# Fitting a minibinder to a Streptomyces YunG protein

A lone tryptophan sits in a loop near the start of a YunG family protein from Streptomyces. Beside it, a leucine-bearing helix and the edge of a strand make up the site addressed here by a 63-residue minibinder.

The target sequence: MLAPVTITWNLLDLDRALRASWAADTSSPDYQTEWVPDNPAWGHCDITALIVNDLFGGDLVVGEVHLDGEQHGYHWWNRLPNGVELDLTREQFLRGELVGAARVVERPPGPLPRRWDEYLLLRTRVAARLGELPEPA

The starting binder: MKIKIGDVDIEIEETDDDENKIIISIRYNDEGPRIYVKIRNKGKTEDEIREIILSVILLIITR

Predicted starting complex, target first:
């Protein structure tokens, strides 16, 4: 049973809070030099998926990003417990990137070895906008 | 299928890919970023699919 955190927001509130919280300092170090305010989701798919997983449970999904026949990294999103896939960062891809080879990944427990500082910062910003967030399961 | 609830536009489309997917794309104020939701409908009855679609819509618009 989850802690008694009362949620007063919906998915649109979450999307708005995320978009307002995404910044250069939370974007992936591999992509930060390309981050611009007009594409705030850029470099945020992994830590956004972690926060969505905190809130809704389920699994992570990872796919390969391809542009012009070359792989240009990975894209992360969510599969919710009811099997619905949710992707809040797919619009970051403005150059015709294709995402394929998707597979489901169970969220590892505890702090992750990469992106954890950015995840904590983003989570703090989202909580400041939405109120206290449920702890990860 | 297209649904408008307040300032929220919801578009529901079936794709012709190998999994018979339903894609729900959501945006607010006719422009702005799209949220994508994908439902794999293979092996599901029409009633199950309607319940899943309704649950997505409720997640979007209710608190």
């Amino acid at each position: 049973m989850l802690a008694p955190v009362t949620i007063t927001w919906n998915l649109l509130d979450l999307d708005r809070a995320l978009r307002a919280s995404w910044a250069a300092d939370t974007s992936s170090p591999d992509y930060q030099t390309e981050w611009v305010p007009d594409n705030p989701a850029w470099g945020h798919c992994d830590i956004t998926a972690l926060i969505v997983n905190d809130l809704f449970g389920g699994d992570l999904v990872v796919g390969e990003v391809h542009l012009d026949g070359e792989q240009h990294g990975y894209h992360w999103w969510n599969r919710l417990p009811n099997g619905v896939e949710l992707d809040l960062t797919r619009e970051q891809f403005l150059r015709g990137e294709l995402v394929g080879a998707a597979r489901v990944v169970e969220r590892p427990p505890g702090p992750l070895p990469r992106r954890w500082d950015e995840y904590l910062l983003l989570r703090t910003r989202v909580a400041a906008r939405l109120g206290e967030l449920p702890e990860p399961a | 299928m297209k649904i408008k609830i307040g300032d929220v536009d919801i578009e529901i489309e079936e794709t012709d890919d190998d999994e018979n997917k339903i894609i729900i794309s959501i945006r607010y104020n006719d422009e702005g970023p799209r949220i994508y939701v994908k439902i794999r409908n293979k092996g599901k009855t029409e009633d199950e699919i309607r319940e899943i679609i309704l649950s997505v819509i409720l997640l979007i618009i209710t608190r």

At the outset, the binder's fourth strand pairs with the target's backbone at Glu85 and Asp87. Its helix meets the target's Asn10, Leu11 and Leu12, and its final arginine rests against Trp9.

All structures here are computed, and the effect of each swap is inferred from those models rather than measured. Every variant is built on, and compared with, the best design so far, called the reference. Swaps always refer to binder residues.

## The margins of the interface

What does Gly32Pro + Ser55Asn do? The binder's Gly32 lies in a loop with no steady target contact, and its helical Ser55 just brushes the target's Asn82. The predicted effect is positive, and both swaps enter the reference. Neither new residue holds a steady contact, but the binder's Ile35 now reaches the target's Leu11, and Arg34 replaces Pro33 against the target's Arg19. Proline may stiffen the loop, though the contacts offer no clear explanation.

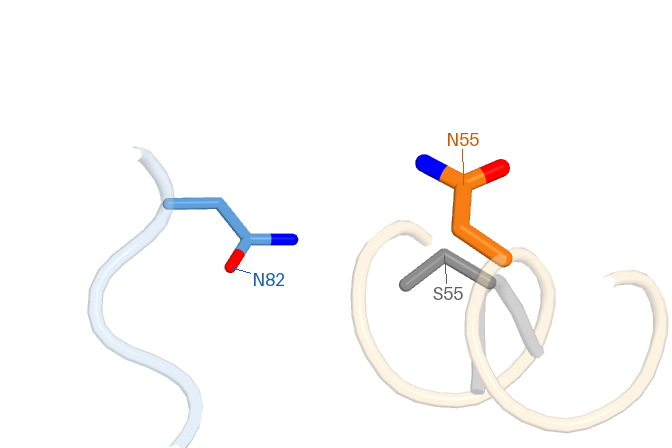
Ser55Asn beside the target's Asn82, with the old side chain in gray, the new one in orange and target residues in blue. Only one of the repeated predictions is pictured each time, with dashes for its possible hydrogen bonds; the text counts only contacts that most of the models share.

## The paired strand and the helix tip

How does the binder's fourth strand respond to Val37Gln + Ile39Gly? Val37 grazes the target's Val84, Glu85 and Leu86, while Ile39 packs against Val84. The pair is predicted to weaken binding greatly, and the model no longer places the binder with confidence. One swap brings a polar group to a greasy patch and the other removes a side chain, so either could be responsible.

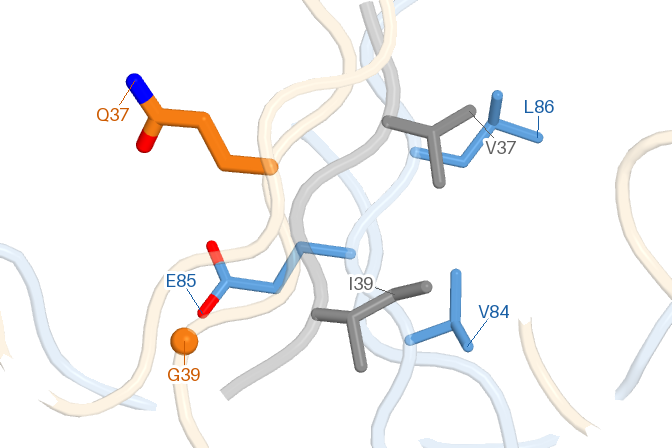
Val37Gln + Ile39Gly laid onto the earlier design's pose, with the target's Val84, Glu85 and Leu86.

What about Ile60Ser + Thr62Val, at the tip of the binder's helix? Ile60 hydrogen-bonds through its backbone to the target's Asn10 and leans on Leu11 and Leu12, while Thr62 only skims Asn10. Here the predicted effect is negative. Ser60 keeps the hydrogen bond but loses both leucines, and Val62 remains marginal, so lost hydrophobic contact is the likely cost.

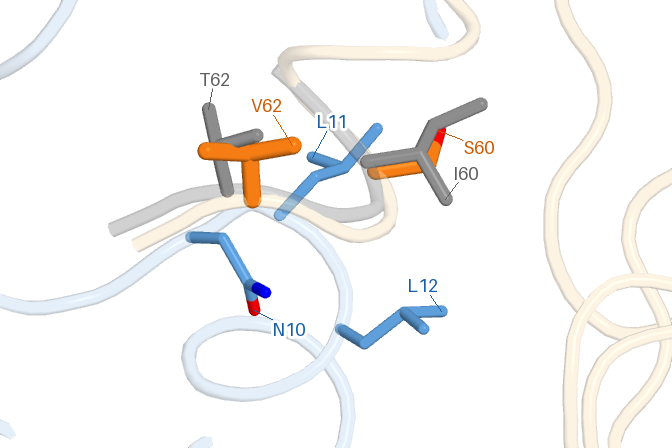
Ile60Ser + Thr62Val near the target's Asn10, Leu11 and Leu12.

What follows from Ile35Gly alone? This strand residue touches the target's Leu11, Asp15 and Leu88. The swap is predicted to weaken binding sharply, leaving no reliable pose. Glycine probably empties the space between those residues and also makes the strand more flexible.

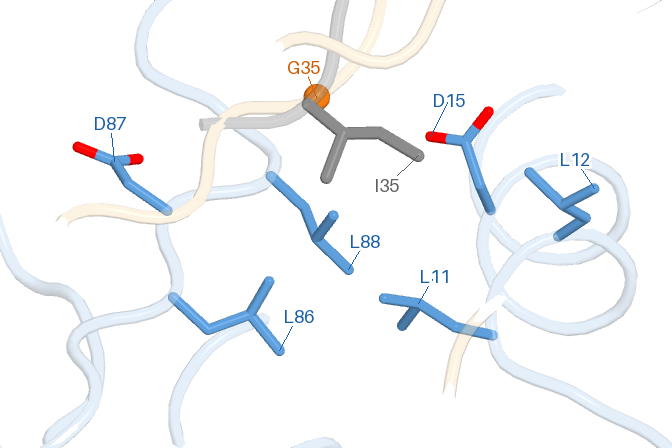
Ile35Gly among the target's Leu11, Asp15 and Leu88.

How does the charge reversal Lys38Glu play out? The binder's Lys38 pairs backbone to backbone with the target's Glu85, and also packs and forms a salt bridge with it. The predicted effect is about neutral, and the reference stays. Glu38 keeps the backbone bond despite facing a like charge, which suggests that the salt bridge contributes little.

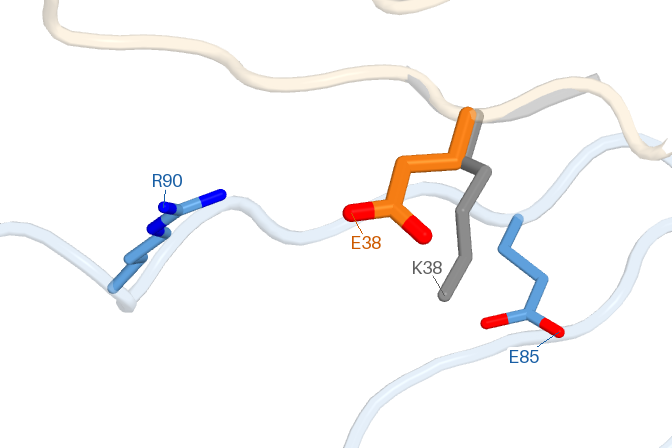
Lys38Glu with the target's Glu85 and Arg90.

And Ile39Thr, one step along the strand? Ile39 rests on the target's Val84. The predicted effect is strongly negative, with no trustworthy placement of the binder. Threonine keeps the branched shape but is smaller and polar, so this position seems to need hydrophobic bulk, whether for Val84 or for the binder's own core.

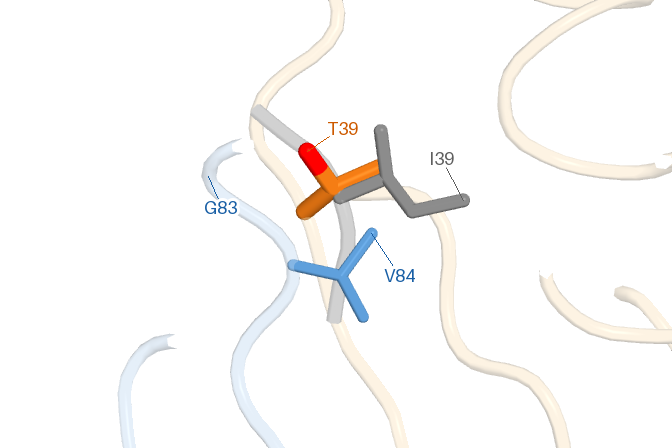
Ile39Thr beside the target's Gly83 and Val84.

What happens with Val37Phe? The binder's valine makes only glancing contact with the target's Val84, Glu85 and Leu86. This swap is predicted to strengthen binding greatly, and it joins the reference. Phe37 packs against the target's Leu11, Val84 and Leu86, while the binder's Ile60 gives up its contact with Leu11. The ring appears to fill a hydrophobic space between the target's helix and strand that valine could not span.

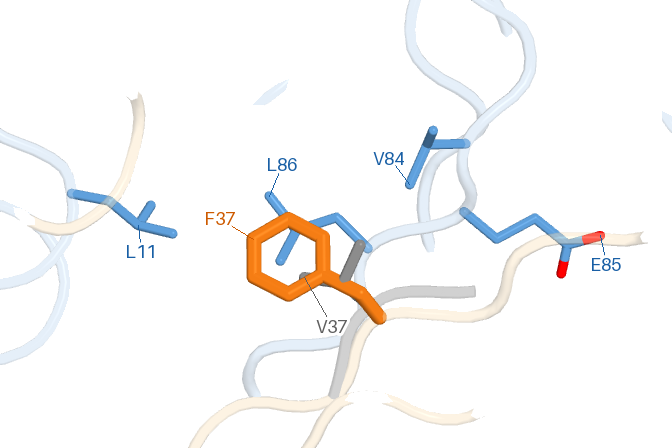
Val37Phe with the target's Leu11, Val84, Glu85 and Leu86.

Where does Ile35Asn + Tyr36His lead? In the reference, Ile35 touches the target's Asp15 and Leu88, and Tyr36 pairs with the backbone of Asp87 while lying against Arg90. The predicted effect is large and negative. His36 keeps both contacts, but Asn35 retains only Leu88, and the binder's Leu59 stops packing against the target's Leu11. A polar residue at 35 is a plausible culprit, although histidine may also be a poor substitute for tyrosine.

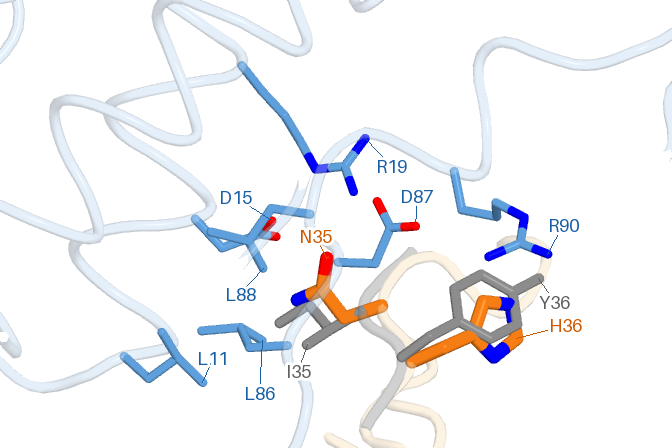
Ile35Asn + Tyr36His near the target's Asp15, Asp87, Leu88 and Arg90.

What does Tyr36Asn do by itself? The tyrosine offers its backbone to the target's Asp87 and its side chain to Arg90. The variant is predicted to weaken binding substantially. Asn36 preserves the strand pairing but loses Arg90, and the binder's Ile61 drops a backbone hydrogen bond to the target's Asn10. A broad aromatic ring is a good partner for arginine's flat, charged end, which may be what asparagine lacks.

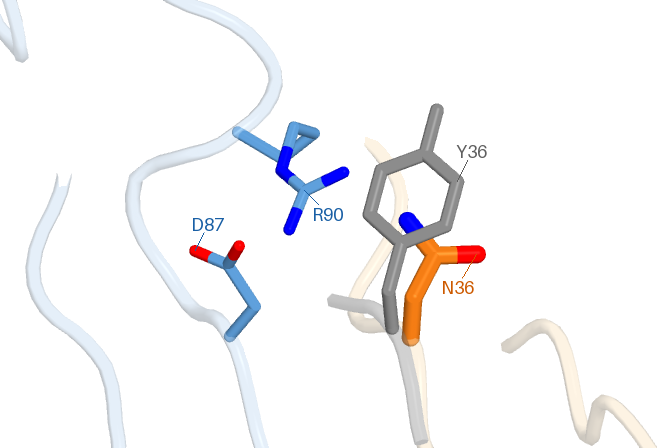
Tyr36Asn with the target's Asp87 and Arg90.

## Loops and flanking contacts

How does Arg40Phe + Ile61Leu fare? Arg40, in the loop after the binder's fourth strand, forms a salt bridge with the target's Glu85, and Ile61 bonds through its backbone to Asn10. The pair is predicted to strengthen binding, so both swaps are carried forward. Phe40 now packs on Glu85, a contact that the binder's Lys38 loses, and Leu61 keeps the backbone bond. Covering the glutamate's carbon chain may be worth more than matching its charge, but neither swap is tested alone.

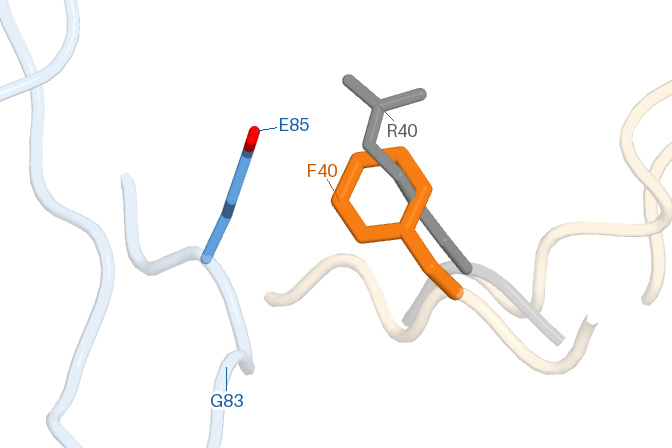
Arg40Phe beside the target's Gly83 and Glu85.

What comes of Thr15Val + Tyr28Phe? The binder's Thr15 has no lasting target contact, whereas Tyr28, on its third strand, touches the target's Leu12, Asp15 and Arg16 and hydrogen-bonds to Asp15. Predicted binding is essentially unchanged, and neither swap is kept. Val15 has no steady contact either, and Phe28 holds on to Leu12 alone. The hydroxyl and its hydrogen bond therefore look dispensable.

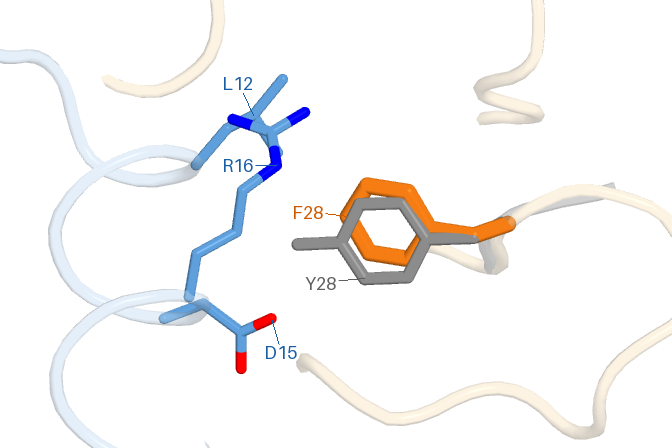
Tyr28Phe with the target's Leu12, Asp15 and Arg16.

What about Pro33Ser + Ile52Leu? The binder's loop residue Pro33 barely reaches the target's Glu91, and its helical Ile52 grazes Val84. The predicted effect is negligible, so the reference stands. Ser33 hydrogen-bonds to the target's Arg19, and Leu52 packs against Asn82 and Val84. Meanwhile the binder's Arg34 leaves Arg19 and Leu61 loses its bond to Asn10, so gains and losses may simply cancel.

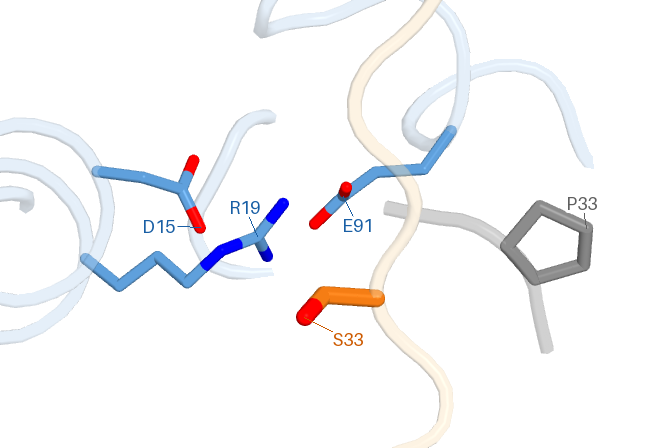
Pro33Ser with the target's Asp15, Arg19 and Glu91, the old binder laid onto the new pose.

How does the binder take Tyr36Gln + Phe40Met? The two rings lie against the target's Arg90 and Glu85, respectively. Together the swaps are predicted to weaken binding considerably. Gln36 keeps its backbone bond to Asp87 but loses Arg90, and Met40 finds no steady partner. The resemblance to Tyr36Asn points toward position 36, though losing Phe40 could add to the cost.

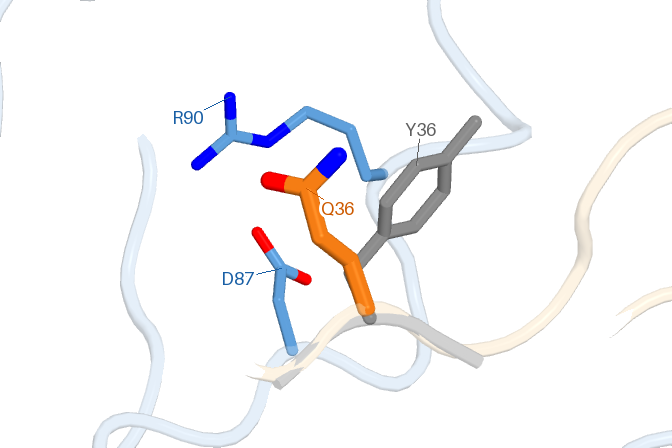
Tyr36Gln with the target's Asp87 and Arg90.

## The binder's contacts along the target helix

What does Ile60Val + Thr62Glu change? Ile60 bonds to the target's Asn10 and packs against Leu12, while Thr62 sits at the fringe of Asn10. The predicted effect is close to nil, and the swaps are set aside. Val60 keeps both contacts, and Glu62 only brushes the target's Trp9 and Asn10. Together with the serine variant, this suggests that position 60 needs just enough hydrophobic side chain to reach Leu12.

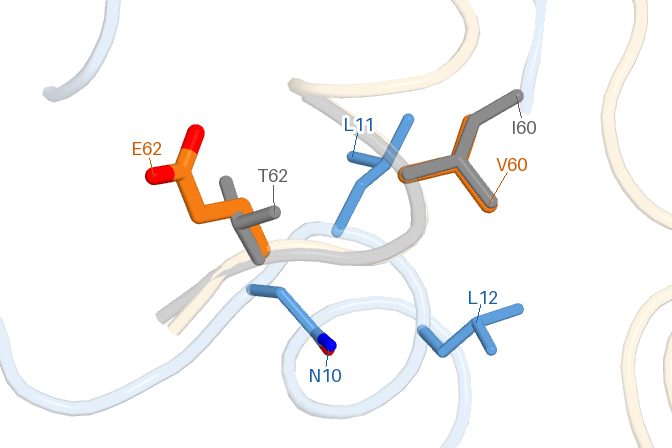
Ile60Val + Thr62Glu near the target's Asn10, Leu11 and Leu12.

What is the effect of Pro33Leu + Leu59Ala? Pro33 hardly touches the target's Glu91, while the binder's Leu59 bonds to the backbone of Leu11 and packs against both Leu11 and Phe56. A strongly negative effect is predicted, and the binder's position becomes uncertain. Since position 33 tolerated serine, the likelier cause is alanine leaving a hydrophobic gap at 59, though this pair cannot prove it.

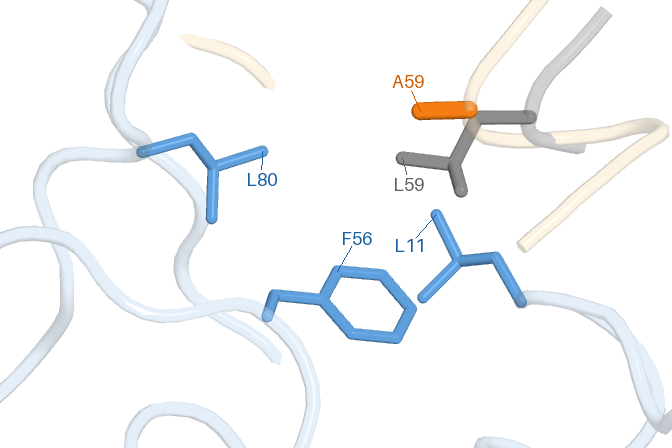
Leu59Ala with the target's Leu11, Phe56 and Leu80.

How does Ile35Lys + Thr62Ser turn out? Ile35 contacts the target's Leu11, Asp15 and Leu88, and Thr62 skims Asn10. The variant is predicted to weaken binding. Lys35 forms salt bridges with the target's Asp15 and Glu91 and both packs and hydrogen-bonds with Leu88, but it loses Leu11 and approaches the positive Arg19. With Ser62 still peripheral, the inference is that these polar gains cannot replace isoleucine's hydrophobic fit.

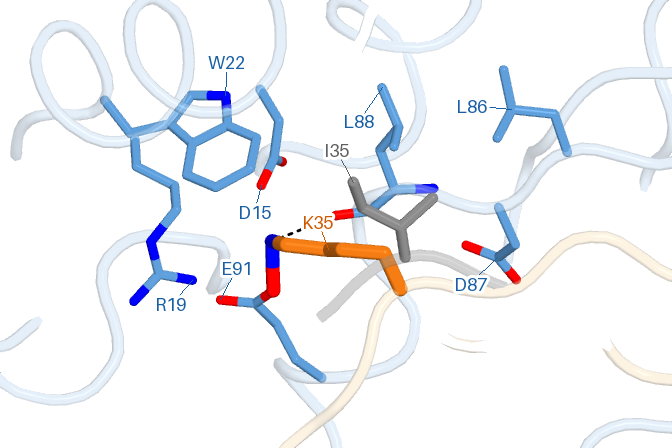
Ile35Lys among the target's Asp15, Arg19, Leu88 and Glu91.

And Tyr28Val + Val56Met? Tyr28 spans the target's Leu12, Asp15 and Arg16, while the binder's helical Val56 lightly touches Val84. The predicted effect comes out negative. Met56 packs against Val84, but Val28 scarcely reaches Leu12. Phenylalanine kept that leucine contact at no apparent cost, so the missing ring probably matters, although methionine may share the blame.

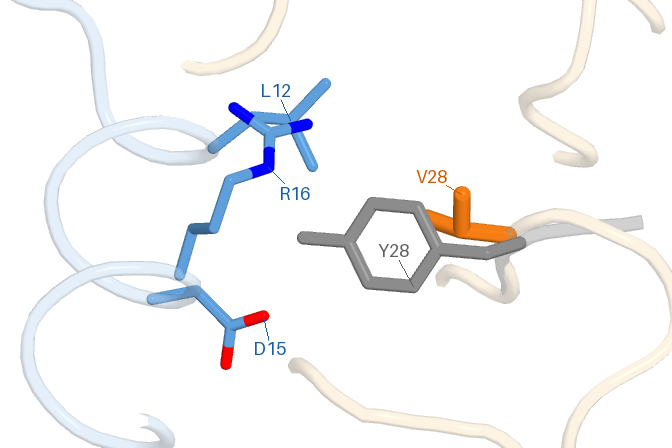
Tyr28Val with the target's Leu12, Asp15 and Arg16.

## The fourth strand and its partners

What results from Tyr36Lys + Leu61Glu? Tyr36 engages the target's Asp87 and Arg90, and Leu61 makes a backbone hydrogen bond to Asn10. The combination is predicted to weaken binding severely. Lys36 keeps the strand pairing but loses Arg90, an unpromising partner for another positive side chain. Glu61 loses its bond, and the binder's Arg63 stops packing against the target's Thr8 and Trp9, so both ends of the interface may contribute.

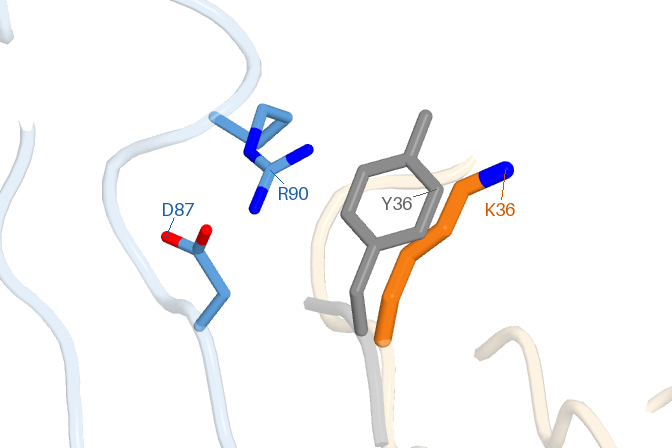
Tyr36Lys with the target's Asp87 and Arg90.

How does Tyr28Phe + Phe37His compare with the reference? Tyr28 lies across the target's Leu12, Asp15 and Arg16, and Phe37 sits against Leu11, Val84 and Leu86. The predicted effect is heavily negative, and no dependable pose emerges. Tyr28Phe was tolerated in an earlier pair, which implicates histidine: its polar ring is probably ill suited to three hydrophobic neighbors.

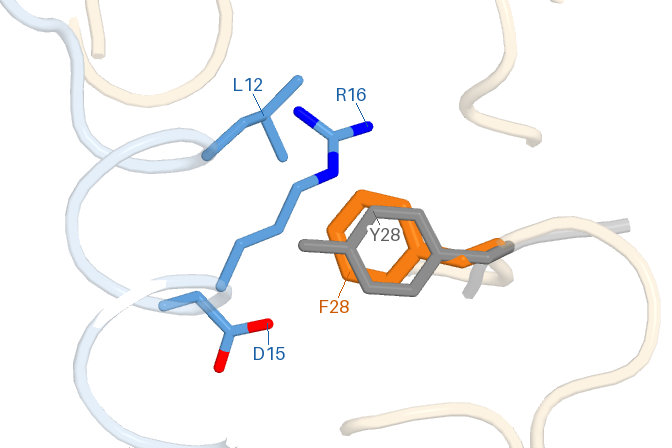
Tyr28Phe with the target's Leu12, Asp15 and Arg16, the variant laid onto the earlier design's pose.

## What this target wants from a binder

The best design overall carries Gly32Pro + Val37Phe + Arg40Phe + Ser55Asn + Ile61Leu. It is predicted to bind far more strongly than the starting design, with a confidently modelled interface.

Its sequence: MKIKIGDVDIEIEETDDDENKIIISIRYNDEPPRIYFKIFNKGKTEDEIREIILNVILLILTR

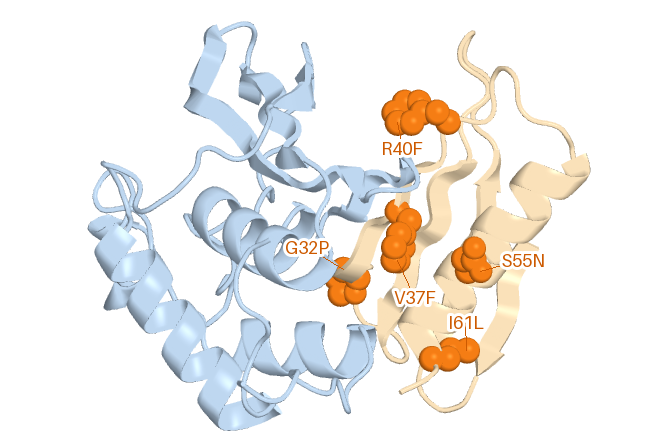
The final complex, with the target in pale blue, the binder in pale orange and side chains that differ from the start as orange spheres.

The predictions favor a binder strand paired with the target's Glu85 and Asp87 and carrying hydrophobic side chains at alternating positions. That means isoleucine at 35 for the target's Leu11 and Leu88, phenylalanine at 37 for Leu11, Val84 and Leu86, and isoleucine at 39 for Val84. On the strand's other face, they favor tyrosine at 36 against the target's Arg90.

Around that strand, the evidence comes from paired swaps and is less certain. It favors leucine at binder position 59 for the target's Leu11 and Phe56, and both an aromatic ring at 28 and isoleucine or valine at 60 for Leu12. Phe40 and Leu61 are favored as a pair, as are Pro32 and Asn55, while position 62 appears permissive.

The models argue against small or polar residues at binder positions 35, 37 and 39, against shrinking Leu59, and against replacing Tyr36. They also give little reason to trade packing for salt bridges, since charge pairing at 38 and 40 appears expendable and new pairs at 35 do not make up for the lost isoleucine.